Editing an antibody against a Pseudomonas DUF2283 protein

The target is a DUF2283 domain-containing protein from Pseudomonas aeruginosa, and the sequence used may be just one domain of it.

Target sequence: MAVMGVVCGYHASLPRYAVRTDDGFAIVDVLVGELRIGDSVRGPLENNGMAVLINRTTGELVEVAVEAVHASQDAAESLLRRK

The binder is an antibody Fv, with heavy and light chains each numbered sequentially.

Starting design: VH: QVQLVQSGAEVKKPGSSVKVSCKASGGTLDDSIIGWVRQAPGQGLEWVGSVDWDYGTTNYARKFQGRVTITADKSSNIAYMELTSLRFEDTAVYYCARAGEFFLKYEGVSYSNAMDVWGQGTTVTVSS VL: QSALTQPPSASGSPGQSVTISCTGTYNDPGYLPAVSWYQQHAGKVPKLMIFEVSYRASGVPDRFSGSKSGNTASLTVSGLQAEDEADYYCSSHKPGSGYQVFGGGTKLTVL

Predicted complex (target, then binder):
Amino acid sequence: MAVMGVVCGYHASLPRYAVRTDDGFAIVDVLVGELRIGDSVRGPLENNGMAVLINRTTGELVEVAVEAVHASQDAAESLLRRK
Amino acid sequence: QVQLVQSGAEVKKPGSSVKVSCKASGGTLDDSIIGWVRQAPGQGLEWVGSVDWDYGTTNYARKFQGRVTITADKSSNIAYMELTSLRFEDTAVYYCARAGEFFLKYEGVSYSNAMDVWGQGTTVTVSS
Amino acid sequence: QSALTQPPSASGSPGQSVTISCTGTYNDPGYLPAVSWYQQHAGKVPKLMIFEVSYRASGVPDRFSGSKSGNTASLTVSGLQAEDEADYYCSSHKPGSGYQVFGGGTKLTVL
Repeated sequence: MAVMGVVCGYHASLPRYAVRTDDGFAIVDVLVGELRIGDSVRGPLENNGMAVLINRTTGELVEVAVEAVHASQDAAESLLRRK
Repeated sequence: QVQLVQSGAEVKKPGSSVKVSCKASGGTLDDSIIGWVRQAPGQGLEWVGSVDWDYGTTNYARKFQGRVTITADKSSNIAYMELTSLRFEDTAVYYCARAGEFFLKYEGVSYSNAMDVWGQGTTVTVSS
Repeated sequence: QSALTQPPSASGSPGQSVTISCTGTYNDPGYLPAVSWYQQHAGKVPKLMIFEVSYRASGVPDRFSGSKSGNTASLTVSGLQAEDEADYYCSSHKPGSGYQVFGGGTKLTVL
């Protein structure tokens, strides 16, 4: 299932990002590629696990591990801290 | 709000080492990056390195690699910066500073990933 | 290797606006992430003014604003006041790396 989202957060020292979707936040760890604040992405952000996103802003593929989906803001903040 | 209190001024000889402490009070350093920034007399700010308080991950500026060690002691709520093989040009004020470990933009900003709390500075003088 | 370039000085009269630039020289042109601005009065510790390009830190008056275009960030101080006389530093860090750099600083003089 592919969803659209916008990159809206990051961790200072880990390759972890928050993506805002219509159904809350997805938290992803980037394995290959880049995400930047404001990038539009499309991909399987409905389930945890390994995924490939399309970075629609750059046109590049980004390999991620989806750590959480449908997170509230409080949950996203906690997961960005890895707690 | 957390405050950072640093150890007192040091006078050191060339070739020696210095270890500066940075203690948090009024709060904890959980979820923080502790950065170290120095400023030589009449000069600008220079990033030395940092430690991720939660994970212990360090990053050092290239010019200090091999001479600096930054650590976090969670039990005492103190961060340390140790600089070895001191030279005259290491004479500076050394600041510790806390940054939030993440940034999130959603209907406002939840946290800053910039250095929003600074210690008072520790003057290190390298003199023979 | 990279550095952030700032003009060494800037000046303005009370009530005017002054803009201080910060240009990245990273090997990734057009990329200047997580820009912050710090104010330092003589003999004092630095104070965070702006983070993530344009967000004001708590207690910073709205006459301080930040922006970015390409590889250049700007700090604008409008309605210049005597107490704005200070050194101003930009900084940048790449998310996920923990690595930071500072600009060389700009001495702002209020005439």

The site includes a target strand and loop running from Cys8 to Leu14, a helical face from Gln73 to Arg81, and a loop carrying Arg36. Every structure and outcome here comes from computer modelling, with nothing measured experimentally. Each mutant is built on and compared with the incumbent, the best design so far. Residues labelled heavy or light belong to the antibody.

What happens on changing heavy Phe103 to Ile? This CDR-H3 residue makes a backbone hydrogen bond with target Tyr10 and rests against Tyr10 and Ile37.

Result: The edit is predicted to diminish binding and is dropped. The mutant has no reliable placement on the target. A flat ring probably fits beside Tyr10 better than a shorter, branched side chain.

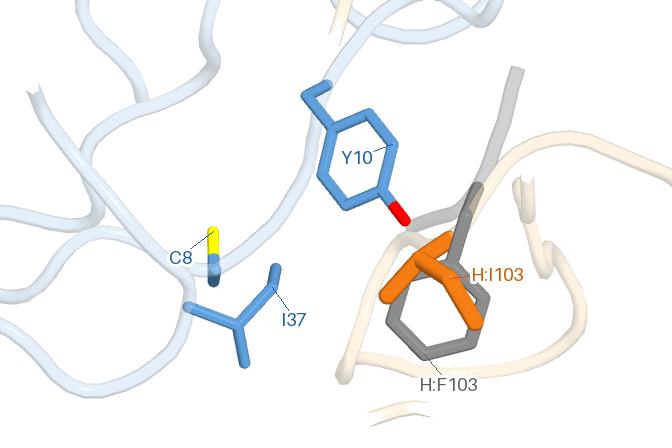
Heavy Phe103 to Ile near target Cys8, Tyr10 and Ile37, with the old side chain gray, the new one orange and the target blue. Each close-up shows one of several predicted models, with close polar atoms joined by dashes; the text counts only contacts that most of the models share.

What about light His93 to Leu, in CDR-L3, where the histidine only grazes target Ala12?

Result: Predicted binding is essentially unchanged, so histidine stays. Leucine sits against Ala12, but this added nonpolar contact brings no evident benefit.

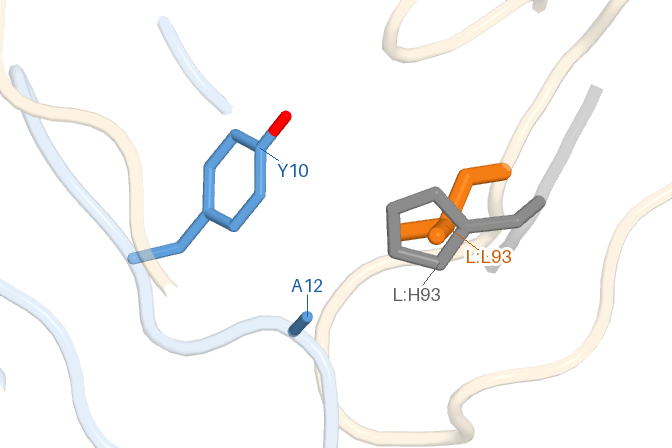
Light His93 to Leu, with target Tyr10 and Ala12.

How do heavy Gly100 to Ser and light Gly96 to Ala fare together? The first glycine, in CDR-H3, brushes target Ala12. The second, in CDR-L3, forms backbone hydrogen bonds with target His11 and Ala12.

Result: The pair is computed to be unfavorable and is discarded. Its docking is uncertain. Either new side chain could crowd the target loop, and their effects cannot be separated.

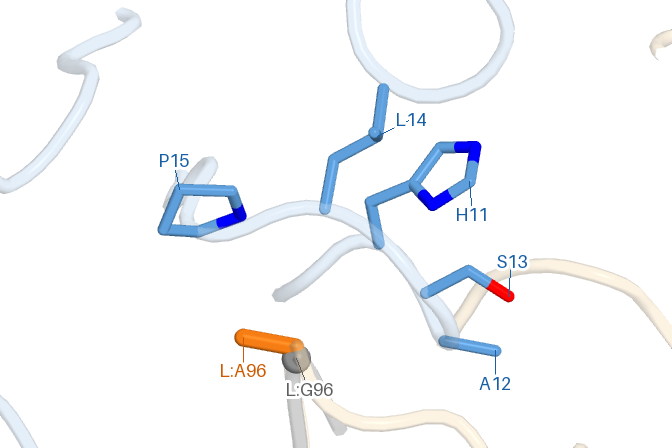
Light Gly96 to Ala beside the target segment from His11 to Pro15.

What does light Gly96 to Leu do alone, at that same backbone contact with target His11 and Ala12?

Result: The modelled interaction gets much weaker, and glycine stays. No dependable binding geometry emerges. Glycine allows close approach and unusual backbone angles, either of which these hydrogen bonds may require.

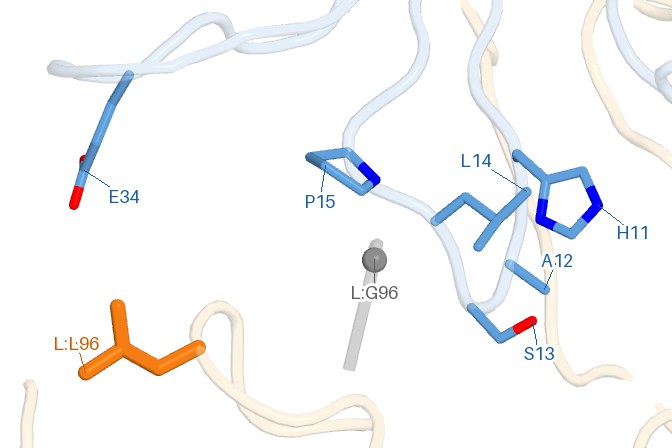
Light Gly96 to Leu, overlaid on the incumbent's pose, with target His11 to Pro15 and Glu34.

What follows from heavy Asp30 to Glu combined with heavy Tyr106 to Arg? Asp30, in CDR-H1, has no lasting target contact, while Tyr106, in CDR-H3, lies against target Arg20, Phe25 and Gln73.

Result: This is a large predicted loss, and neither edit is kept. The complex is too uncertain to read. Replacing an aromatic ring with a positive charge near target Arg20 is a plausible cause, though Glu30 may contribute.

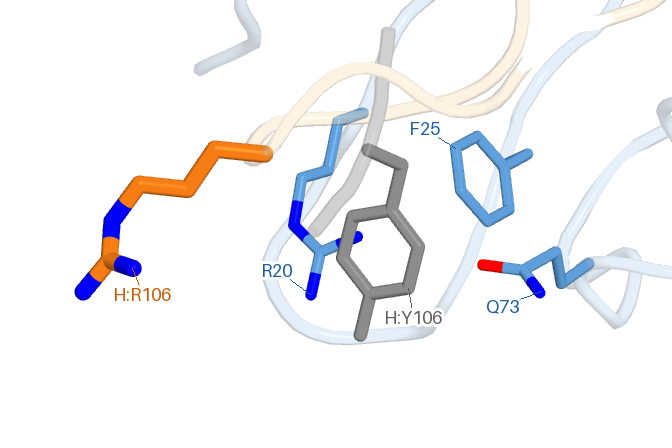
Heavy Tyr106 to Arg among target Arg20, Phe25 and Gln73.

How does light Gly96 to Arg compare, putting a long, charged side chain where glycine bonds to the backbone of target His11 and Ala12?

Result: The mutant is a poorer predicted binder and is set aside, again without a trustworthy pose. The loss is smaller than with leucine, so size alone does not set the penalty. Both results suggest that this turn accommodates side chains badly.

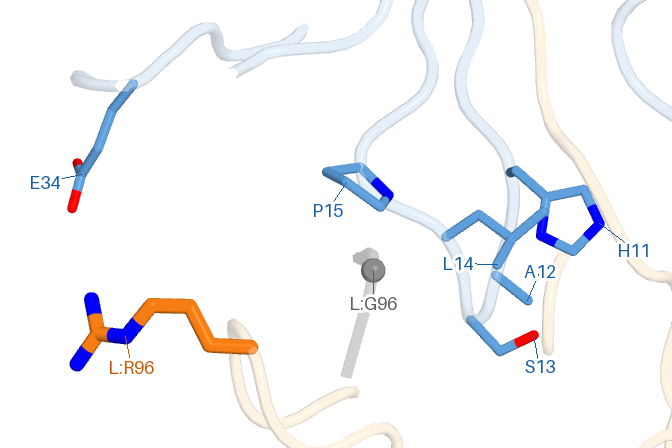
Light Gly96 to Arg, overlaid on the incumbent's pose, with target His11 to Pro15 and Glu34.

What is the effect of light Tyr31 to Val, in CDR-L1, where the ring leans on target Arg36?

Result: The edit is computed to be unfavorable, so tyrosine remains. The new contacts cannot be established. An aromatic face can pair with arginine's flat, charged tip, which valine presumably cannot replace.

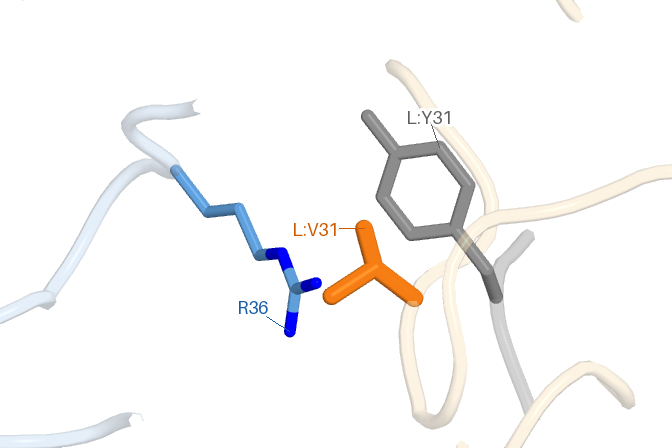
Light Tyr31 to Val beside target Arg36.

What if heavy Phe102 to His accompanies heavy Tyr106 to Lys? Phe102, in CDR-H3, nestles against target Glu77, Leu80 and Arg81, and Tyr106 meets target Arg20, Phe25 and Gln73.

Result: The modelled interaction gets weaker, and the incumbent stands. The mutant finds no convincing placement. Both edits give up nonpolar surface, and lysine again puts positive charge near Arg20, but neither is tested alone.

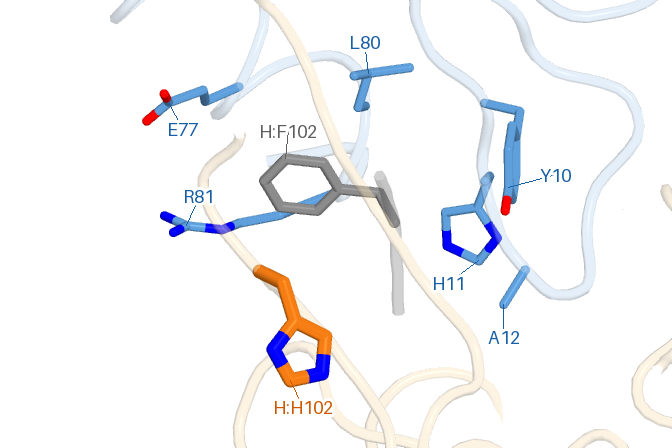
Heavy Phe102 to His, overlaid on the incumbent's pose, with target Tyr10 to Ala12, Glu77, Leu80 and Arg81.

What comes of heavy Asn113 to Pro, late in CDR-H3, where asparagine touches target Tyr10?

Result: The edit is predicted to boost binding greatly, and this mutant becomes the incumbent. Proline keeps the Tyr10 contact and also reaches Ala12. Its nonpolar ring likely suits both neighbors, and its restricted backbone may help hold the long loop in shape.

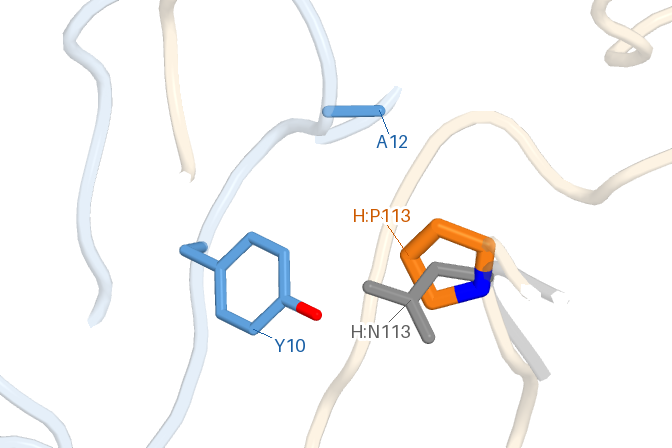
Heavy Asn113 to Pro, with target Tyr10 and Ala12.

What about heavy Phe102 to Tyr, adding a hydroxyl to the ring that lies on target Glu77, Leu80 and Arg81?

Result: This is a predicted gain, and Tyr102 joins Pro113 in the incumbent. The ring keeps the same partners, while elsewhere heavy Asp52 gains a hydrogen bond to target Ser13. A hydroxyl may suit this partly charged surface, although the local contacts do not explain the gain.

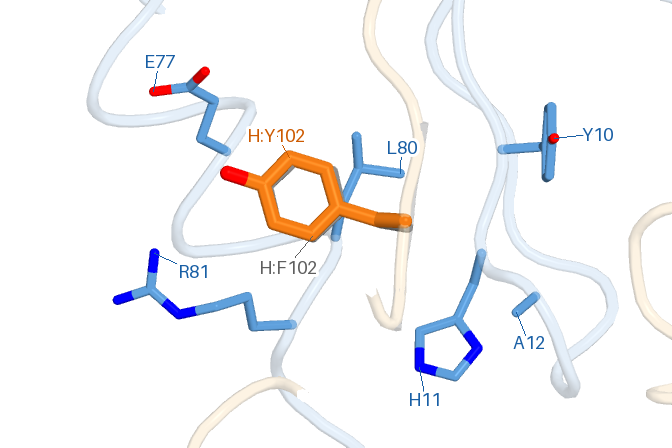
Heavy Phe102 to Tyr, with target Tyr10 to Ala12, Glu77, Leu80 and Arg81.

How does heavy Lys105 to Leu fare? This CDR-H3 lysine rests on target Cys8 and also pairs with it backbone to backbone.

Result: The mutant is a much poorer predicted binder and is dropped. The backbone bond survives, but the packing against Cys8 goes. Farther away, light His93 loses its hydrogen bond and packing with target Ala12, and light Ser97 loses its backbone bond there. Lysine's unbranched chain may fit beside Cys8 in a way that keeps the wider interface aligned.

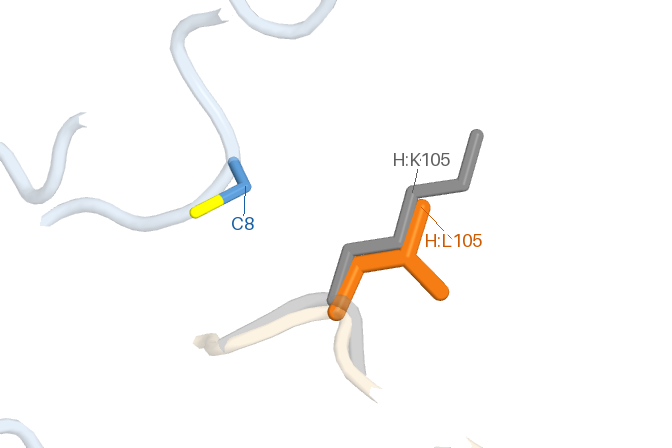
Heavy Lys105 to Leu beside target Cys8.

What happens with heavy Tyr102 to Val plus light Gly96 to Leu? The tyrosine covers target Glu77, Leu80 and Arg81, and the glycine bonds to the backbone of target His11 and Ala12.

Result: The combination is predicted to diminish binding sharply and is rejected. No clear docking arrangement remains. Leu96 alone caused a large predicted loss earlier and could account for this, leaving valine's share unknown.

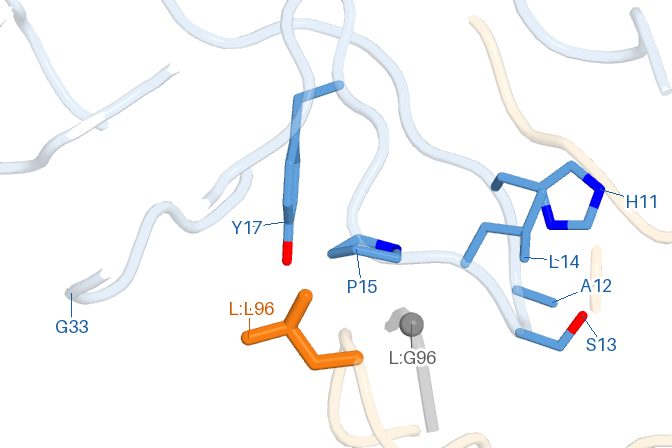
Light Gly96 to Leu, with target His11 to Pro15, Tyr17 and Gly33.

What does heavy Leu104 to Arg do, at a CDR-H3 position tucked against target Cys8, Phe25, Glu77 and Leu80?

Result: The edit is computed to be strongly unfavorable, and leucine stays. The mutant's position is unresolved. Although Glu77 offers an opposite charge, the other neighbors are nonpolar, so burying arginine here is probably costly.

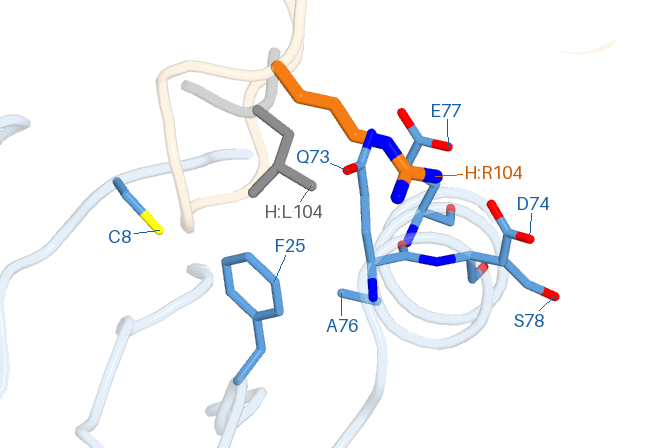
Heavy Leu104 to Arg, overlaid on the incumbent's pose, with target residues including Cys8, Phe25, Gln73 and Glu77.

What is the effect of heavy Tyr102 to Ile, exchanging the ring on target Glu77, Leu80 and Arg81 for a branched side chain?

Result: It is a predicted loss, so Tyr102 is retained. Isoleucine keeps those partners and adds target His11. Heavy Ser110 gains hydrogen bonds to target Gln73 and Glu77, and heavy Tyr111 settles against Arg81, but heavy Lys105 stops packing on Cys8. Extra contacts evidently need not mean a better fit, and a broad ring may cover this helix better.

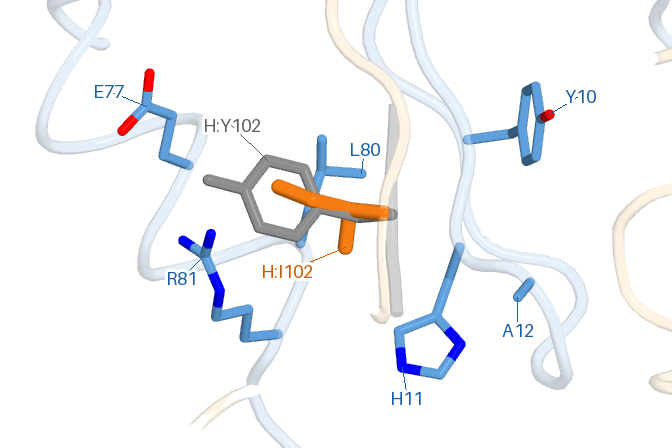
Heavy Tyr102 to Ile, with target Tyr10 to Ala12, Glu77, Leu80 and Arg81.

What follows from heavy Val109 to Ser, in CDR-H3, together with light Pro33 to Asp, in CDR-L1? Neither original residue touches the target consistently.

Result: The modelled interaction gets stronger, and both edits are kept. Ser109 stays clear of the target, while Asp33 rests against target Arg36 and forms a salt bridge with it. Light Pro29 gains a backbone hydrogen bond to Arg36, though light Lys68 brings a like charge nearby, and light Asp28 and Tyr31 lose their Arg36 contacts. Heavy Tyr102 now hydrogen bonds to target Glu77, while the bond from heavy Asp52 to target Ser13 disappears. The new salt bridge is a plausible reason for the gain, but neither edit is isolated.

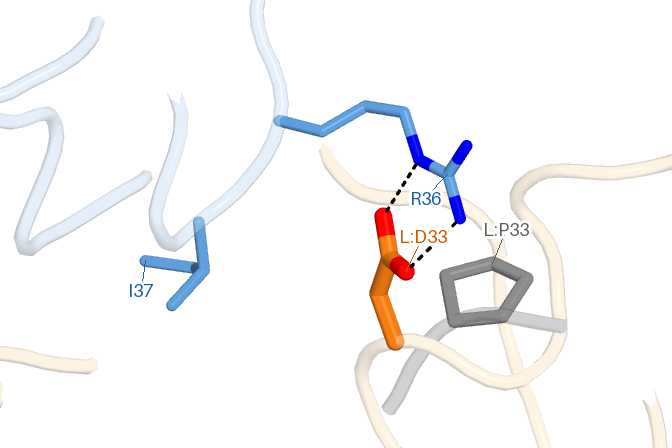
Light Pro33 to Asp, with target Arg36 and Ile37.

This mutant is the best overall, a far better predicted binder than the start. It carries heavy Tyr102, Ser109 and Pro113, and light Asp33.

Final design: VH: QVQLVQSGAEVKKPGSSVKVSCKASGGTLDDSIIGWVRQAPGQGLEWVGSVDWDYGTTNYARKFQGRVTITADKSSNIAYMELTSLRFEDTAVYYCARAGEYFLKYEGSSYSPAMDVWGQGTTVTVSS VL: QSALTQPPSASGSPGQSVTISCTGTYNDPGYLDAVSWYQQHAGKVPKLMIFEVSYRASGVPDRFSGSKSGNTASLTVSGLQAEDEADYYCSSHKPGSGYQVFGGGTKLTVL

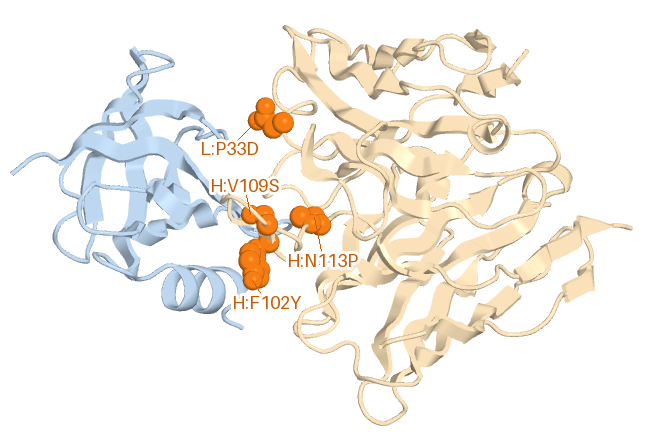
The whole final complex, with the target pale blue, the binder pale orange and side chains that differ from the start as orange spheres.

So what does this target want from a binder? The predictions favor backbone pairing along target Cys8 to Ala12, supplied by heavy Glu101, Phe103 and Lys105 and light Gly96 to Gly98. Around that stretch, they favor an aromatic ring at heavy 103, lysine over leucine at heavy 105, proline at heavy 113 and glycine at light 96.

Against the target helix, they favor tyrosine at heavy 102, nonpolar leucine at heavy 104 and, less certainly, tyrosine at heavy 106. The modelled interface also pairs acidic residues with target arginines: heavy Asp31 with Arg81 and light Asp33 with Arg36.

The predictions argue against side chains at light 96, positive charge at heavy 104 and probably 106, and swapping contacting aromatic rings for small branched side chains.